The target is the bacterial coupling protein CheW: MSTTEAVRLGPAREGSPRDMPSRDMPSRDMPSRDMPSRDMEVFLTLTVGGQLCCVPVQRVRDVLLPQATTPIPLAPPEIAGSLNLRGRIVTAMDLRRRLRLPARPAGAPCPMAVVVEQGSELYALLVDGVGDVVPLTIGEAAPNPPTLEPVWRETSRGVFRGMAGEEGQLLILLDVDRLLAIG

The starting design is a 72-residue minibinder: PPPPPHPERLRARIELFKQLQEDMEWLRRRGLAELLRRVVPLLERLARDPQDEGVYEELERVHAEIQRARAQ

Predicted complex (target, then binder):
Amino acid sequence: MSTTEAVRLGPAREGSPRDMPSRDMPSRDMPSRDMPSRDMEVFLTLTVGGQLCCVPVQRVRDVLLPQATTPIPLAPPEIAGSLNLRGRIVTAMDLRRRLRLPARPAGAPCPMAVVVEQGSELYALLVDGVGDVVPLTIGEAAPNPPTLEPVWRETSRGVFRGMAGEEGQLLILLDVDRLLAIG
Amino acid sequence: PPPPPHPERLRARIELFKQLQEDMEWLRRRGLAELLRRVVPLLERLARDPQDEGVYEELERVHAEIQRARAQ
């Protein structure tokens, strides 16, 4: 059937029904560039013991200049004491102790604090330095490397690489709830 | 490493981004791609250079425009 022969070529046509629209329906009406990654989030960077870390900006209530803490008798070792947030007393956690890092050198300046929210409570995380706000694509975070010490793996959600133009630098994304879960 | 921004400036940036994150979610739900197309490149520039003051000025202007749109 010579005529039928041609039948095959035609249309390869293809608007073919074969392709039922798979409903990967993301929001369908966007060019991908026009609807930027839904997992871009913004973080505050900080340093503890020389390690670059970050926390989600949505968990941050304030950043405090260095101030001394007032000891709290019988507090767990990770709790440095309390400090003053505009007249309100807030519990301060020493992230070096929480992350099992060496203590600050004797005579070192008081640490800065990042005040975070957990539910209705506020906690001050004592850090060695505070950086800046940085947007990151959370889907580009890598899983914690297996060589990461256990306390870091237990208190982080992953790592970013190549941050801020420094190759090989890891940026550890801290998990605020896990940091605060001492016991 | 460069000194950190002054705390008042850093607080303002934190608040801007907390609000902007909510604005972007609102824009996505409404399908308002034009304003999102203005925000995304600014965030990408800031990811490469977090101290780019020009980007912050542009972000503040776009945030104000989004807030006016939300107030309708």

The binder's first helix lies across a largely β-strand surface of CheW, meeting hydrophobic V42, L44, V57, V63 and V133 and acidic D62 and D132. Its second helix reaches the target's loop around M35 and P36, along with M40 and P135. Every structure and binding outcome here comes from a computer prediction, not an experiment. Each mutant is built on, and compared with, the best design so far: the incumbent.

Q: In the binder's first helix, I14 rests on target L44, V57 and V60, while R28 touches M35 and hydrogen-bonds to the S37 backbone. After I14W and R28Q, is the binder predicted to bind more or less avidly?

A: Much less avidly, it seems. W14 leaves L44 and spreads toward D62, V63 and V133, Q28 loses the hydrogen bond, and the pose shifts. Tryptophan may be too bulky here, though either substitution could be responsible.

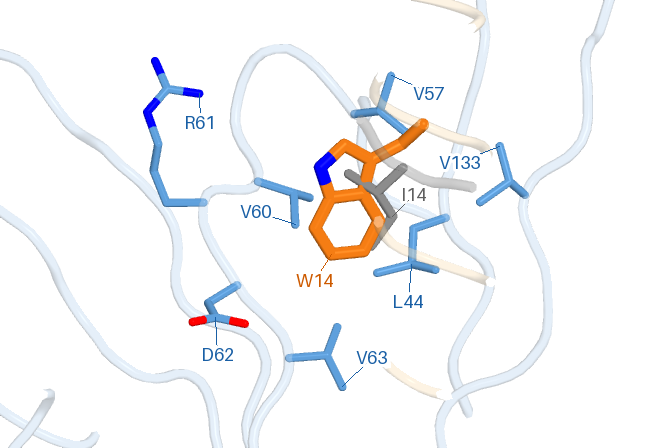
I14W among target L44, V57, V60, D62, V63 and V133, with the old side chain gray, the new one orange and target residues blue. Dashes in these pictures mark polar contacts in a single prediction; only those that persist from model to model count as bonds in the text.

Q: Binder R38 and P41, in the second helix, make no steady target contact. Are R38Q and P41G bad news for predicted binding?

A: No, good news: predicted binding rises, and this mutant becomes the incumbent. Neither new residue engages CheW, but binder R13 gains contact with target V133, and binder R37 with P36. The effect looks indirect; perhaps the helix settles differently without its proline.

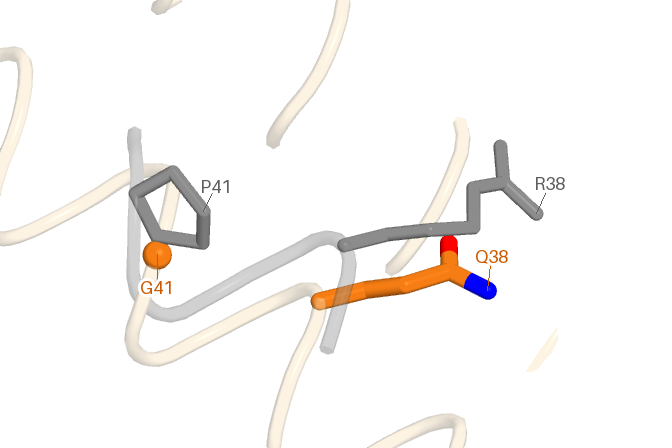
R38Q and P41G, with no target residue near enough to draw.

Q: Binder L27, in the first helix, grazes target M35, while A69 and R70, in the third, have no steady partner. Do L27A, A69V and R70A weaken the modelled interaction?

A: No, it is essentially unaffected, and the incumbent stays. None of the new residues makes steady contact, suggesting that these positions contribute little to the interface.

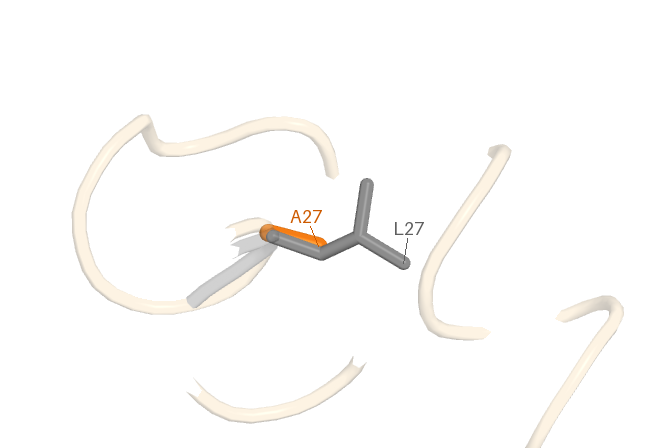
L27A, with no target residue in drawing range.

Q: Binder F17, midway along the first helix, sits on target V42 and V133, and A33, in the second, brushes M35. Could you tell me whether F17R with A33S improves predicted affinity?

A: No, predicted affinity drops sharply, and no reliable bound arrangement emerges. A charge pressed against hydrophobic valines is the likelier culprit, although A33S is not tested separately.

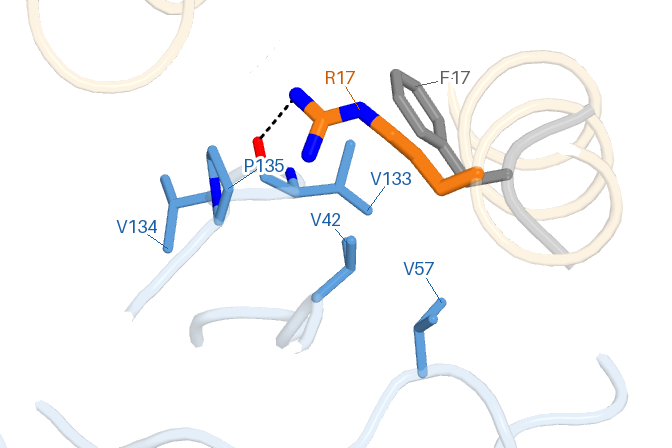
F17R beside target V42, V57, V133, V134 and P135.

Q: Binder E22 skims target Q58, and G31, in a loop, skims M35. R28 lies against M35 and target R38 and bonds to the S37 backbone. What happens to predicted affinity with E22T, R28S and G31F?

A: It falls steeply. T22 has no steady contact, and F31 still only skims M35. S28 hydrogen-bonds to target R38 but gives up M35 and S37. Serine may be too short to stand in for arginine, and the loop may also miss its flexible glycine.

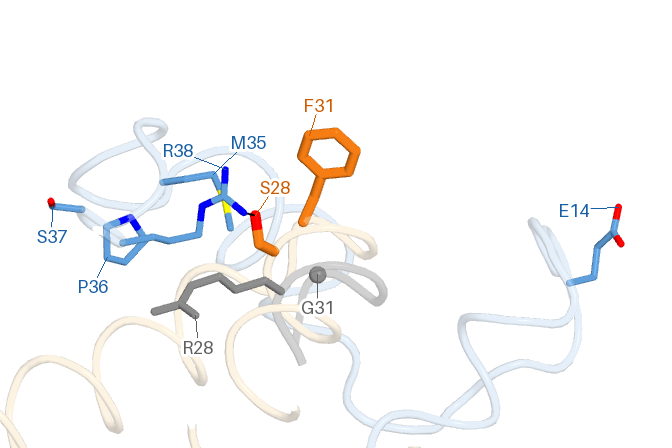
R28S and G31F near target M35, P36, S37 and R38.

Q: Early in the binder's first helix, R11 forms a salt bridge with target D62 and bonds to the V63 backbone. R13 bridges to D132 and touches V133. Is the R11Y, R13L mutant predicted to be the better binder?

A: No, it is predicted to be far worse. Both salt bridges vanish, Y11 finds no steady partner, and L13 hardly reaches V133. Binder I14 also slips off V57 and V60. The target's aspartates probably favor positive partners.

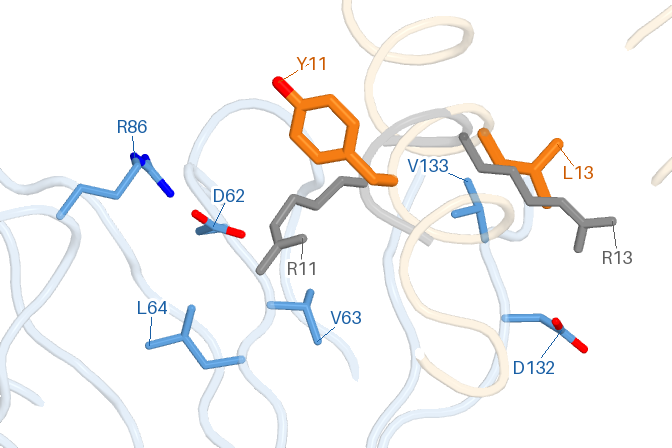
R11Y and R13L with target D62, V63, R86, D132 and V133.

Q: Binder F17 rests on target V42 and V133, while Q67, in the third helix, has no steady contact. After F17G and Q67A, is binding predicted to be more or less avid?

A: More avid, it seems, and this is the new incumbent. G17 only brushes V42 and V57, while binder Q21 gains contact with target E41. Removing the ring may let the helix settle against CheW, though Q67A could contribute. Position 17 apparently can do without bulk, so the earlier trouble with arginine may lie in its charge.

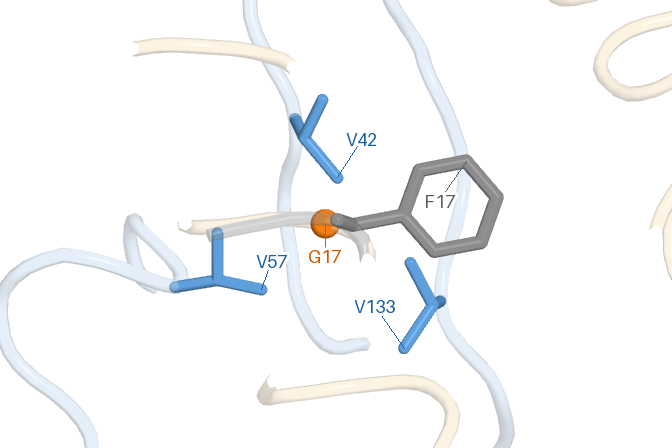
F17G opposite target V42, V57 and V133.

Q: Binder R28 now bonds to the backbone of target P36 and S37 and lies against R38. In the second helix, L36 touches M35 and P36, and V40 touches P36. Are R28W, L36I and V40L bad news for predicted binding?

A: Yes, predicted binding suffers. W28 covers the target loop from M35 to R38 but makes no hydrogen bonds. I36 loses M35, while L40 adds M40. Extra hydrophobic contact seems a poor trade for bonds to this loop's backbone.

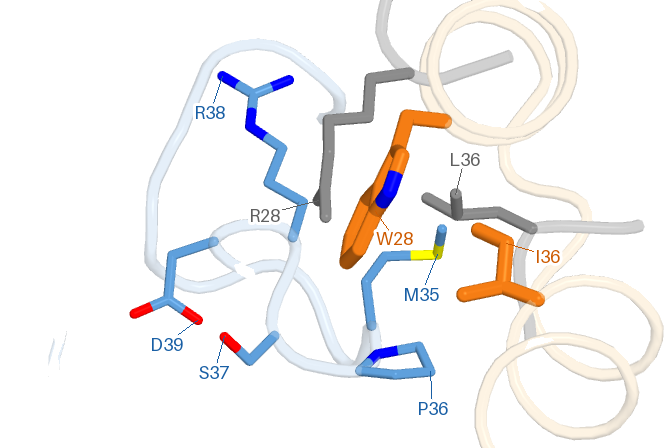
R28W and L36I along the target loop from M35 to D39.

Q: Binder K18, in the first helix, lies on target V57 and Q58, bonding to Q58 through its own backbone and also to the backbone of V60. Q51, in a loop, hydrogen-bonds to D132. Do K18L and Q51R weaken the modelled interaction?

A: Yes, greatly. R51 gains a salt bridge with D132, and L18 still touches V57 and Q58, but position 18 loses its hydrogen bonds and the pose shifts. Lysine's charged tip, which leucine lacks, may help anchor the helix.

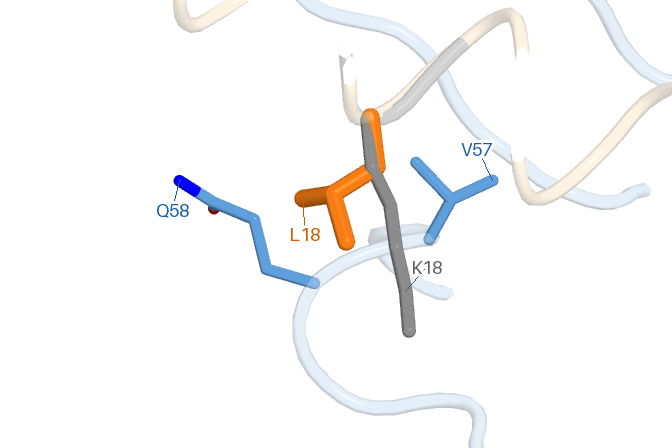
K18L beside target V57 and Q58, with the old binder overlaid on the new pose.

Q: Binder L10, in the first helix, nestles against target L44, V63 and V130, and K18 holds Q58 and V60. Could you say whether L10T with K18F improves predicted affinity?

A: No, it drops a long way. The smaller, more polar T10 scarcely reaches leucine's partners, F18 retains only an unbonded contact with Q58, and the pose moves. Both losses could matter, and the result again fits a need for hydrogen bonding at position 18.

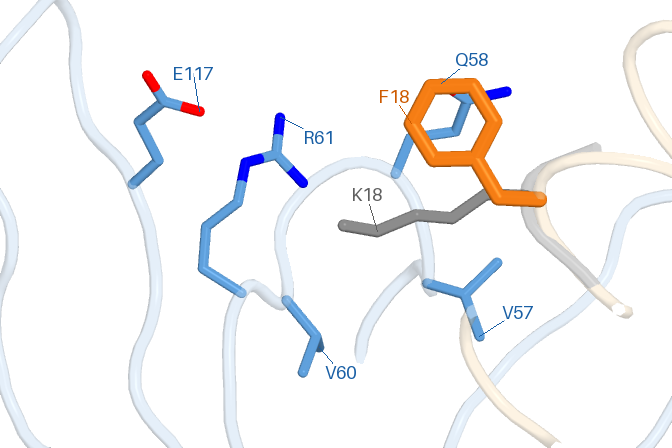
K18F near target V57, Q58, V60 and R61.

Q: In the binder's second helix, R37 bonds to the backbone of target D34 and touches P36, while E44 grazes M40. What happens to predicted affinity when R37K and E44R are introduced?

A: It falls. K37 makes no steady contact, R44 still just grazes M40, and in the shifted pose binder A33 and L36 lose contacts with the target loop. Lysine keeps the charge but may lack the reach and bonding geometry of arginine.

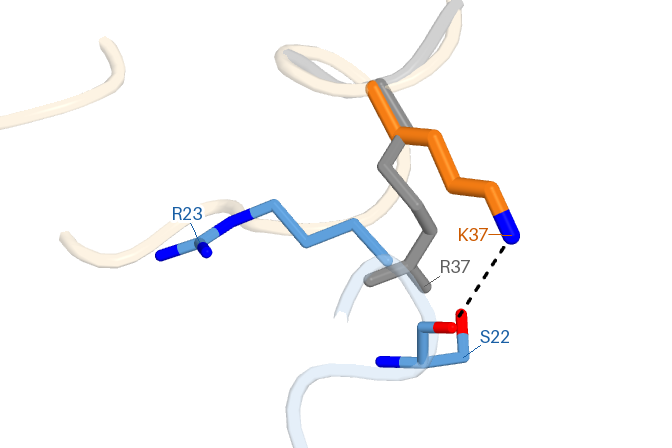
R37K with target S22 and R23, the old binder superposed on the new pose.

Q: Binder L36 sits on target M35 and P36, R37 holds D34 and P36, and Y56, in the third helix, brushes V133. Is the L36H, R37K, Y56M mutant predicted to bind better?

A: No, it is predicted to bind worse. H36 keeps only M35, and neither K37 nor M56 has a steady partner. As the pose shifts, binder V40 leaves P36 and L46 leaves P135. R37K has now featured in two setbacks, which is suggestive, though it never appears alone.

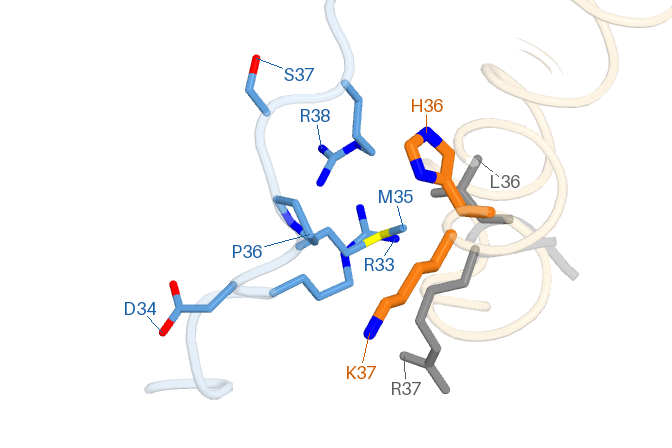
R37K and L36H beside the target loop from R33 to R38.

Q: Binder P4, near the N-terminus, skims target V130. In the second helix, L43 touches M40 and P135, and A47 touches P135. After P4L, L43I and A47M, is predicted binding more or less avid?

A: Far less avid, it seems. L4 finds target P66 and M47 keeps P135, but I43 loses M40. The pose shifts, taking binder L46 off P135. A branched isoleucine or a long methionine may disturb a close fit around that proline.

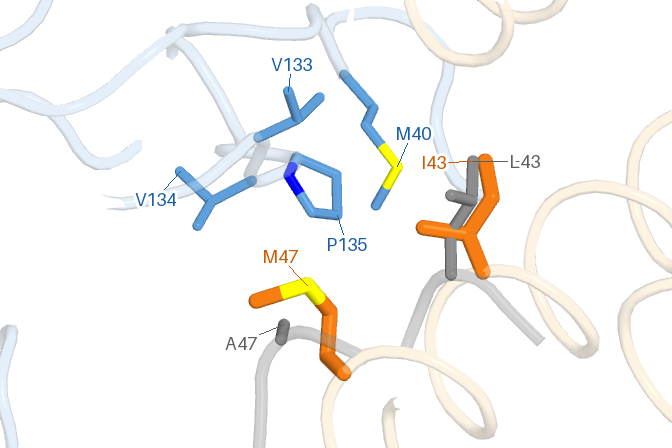
A47M and L43I near target M40, V133, V134 and P135.

Q: Binder P4 only skims target V130, and P50, in the loop after the second helix, touches V134. Are P4I and P50Y bad news for predicted binding?

A: No, the prediction is neutral, and the incumbent stays. I4 brushes L65, while Y50 spreads over D132, V134 and M163 in a shifted pose. A broader footprint at this edge brings no apparent benefit.

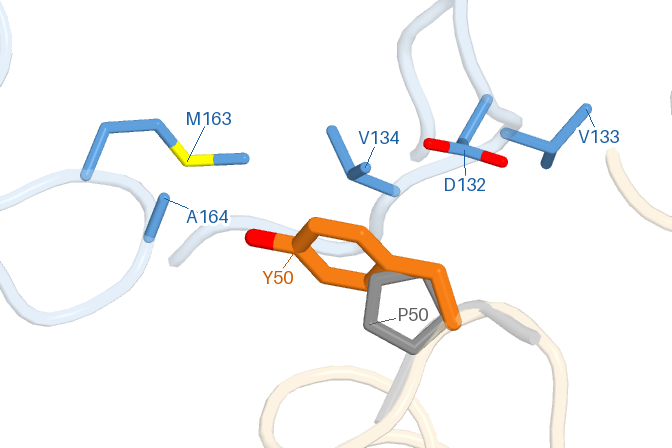
P50Y with target D132, V133, V134, M163 and A164.

Q: Binder R11 pairs with target D62 and bonds to the V63 backbone, close to the like-charged R86. Q21, in the same helix, touches E41 and bonds to the V42 backbone. Do R11Q and Q21P weaken the modelled interaction?

A: Yes, severely. Q11 hydrogen-bonds to D62 but loses the salt bridge and the bond to V63. P21 merely grazes Q58, and the pose shifts. Proline probably strains the helix too, so the two effects cannot be separated.

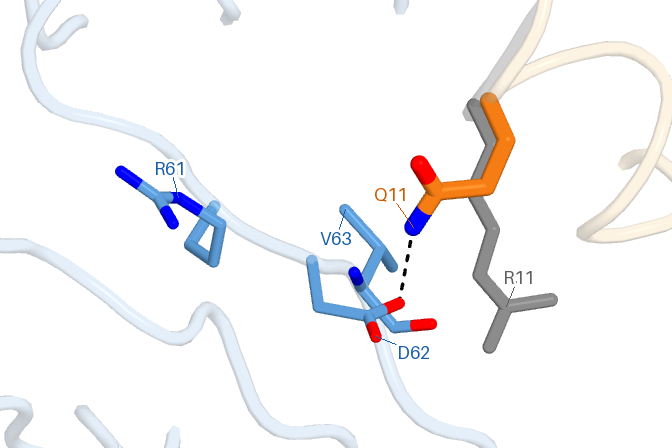
R11Q beside target R61, D62 and V63, with the old binder overlaid on the new pose.

Q: Binder P7, early in the first helix, rests on target L65, Q21 engages E41 and the V42 backbone, and A69 has no steady contact. Could you tell me whether P7I, Q21N and A69V improve predicted affinity?

A: Yes, predicted affinity improves, making this the incumbent. I7 stays on L65, and V69 remains off the interface. In a shifted pose, N21 keeps E41 and the V42 bond while adding a hydrogen bond to Q58. The shorter amide plausibly fits better between V42 and Q58, though P7I may share the credit. A69V earlier appeared in a neutral mutant.

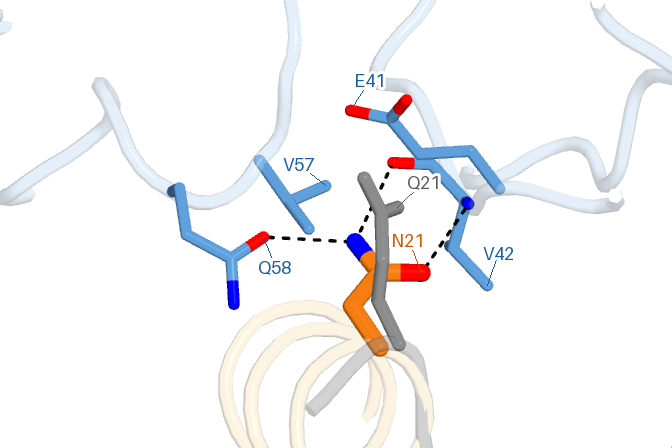
Q21N among target E41, V42, V57 and Q58, the old binder superposed on the new pose.

Q: Binder G31, in its loop, brushes target E5, S32 and M35, while L46 and A47 both touch P135. What happens to predicted affinity with G31L, L46M and A47L?

A: It falls sharply, and the binder adopts a different pose. Neither M46 nor L47 holds P135, and L31 only skims M35 and target R38. Larger residues at 31 and 47 have each accompanied an earlier setback, so crowding is a reasonable guess.

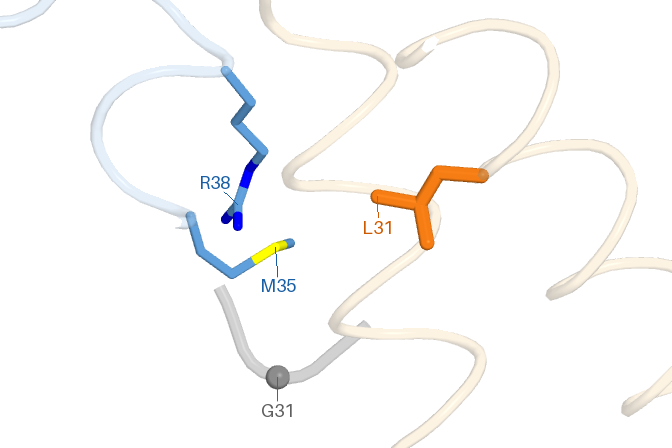
G31L near target M35 and R38, with the old binder overlaid on the new pose.

The best design overall carries P7I, F17G, Q21N, R38Q, P41G, Q67A and A69V. It is predicted to bind far better than the start, with a confidently modelled interface.

Its sequence is: PPPPPHIERLRARIELGKQLNEDMEWLRRRGLAELLRQVVGLLERLARDPQDEGVYEELERVHAEIARVRAQ

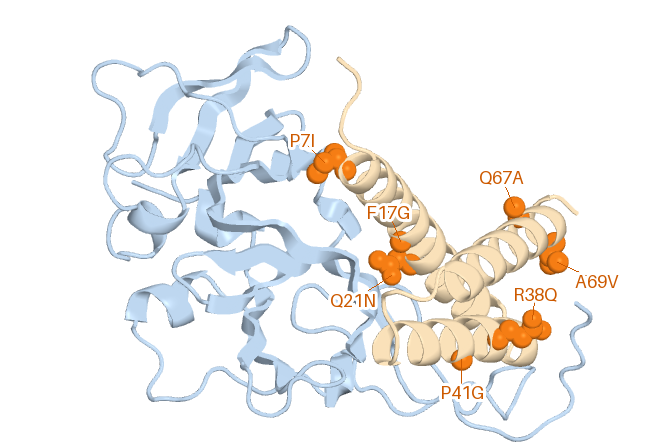
The whole final complex, with the target pale blue, the binder pale orange and side chains that differ from the start as orange spheres.

So what does CheW want from a binder? Since substitutions come in groups, individual preferences are inferences. Along the binder's first helix, the predictions favor medium-sized hydrophobic residues: L10 against target V63, and I14 against L44, V57 and V60. They favor arginines at 11 and 13 for target D62 and D132, and lysine at 18 for Q58 and the V60 backbone. Glycine suits position 17, and asparagine at 21 links the V42 backbone to Q58.

Farther along, the predictions favor binder R28, L36 and R37 against the target loop around M35 and P36, with R28 bonding to its backbone and, in the final design, pairing with D39. Binder L43, L46 and A47 cover target P135. They disfavor charge at 17, proline at 21, extra bulk at 14, 31 or 47, and trading the hydrogen-bonding residues at 11, 18 or 28 for hydrophobic surface.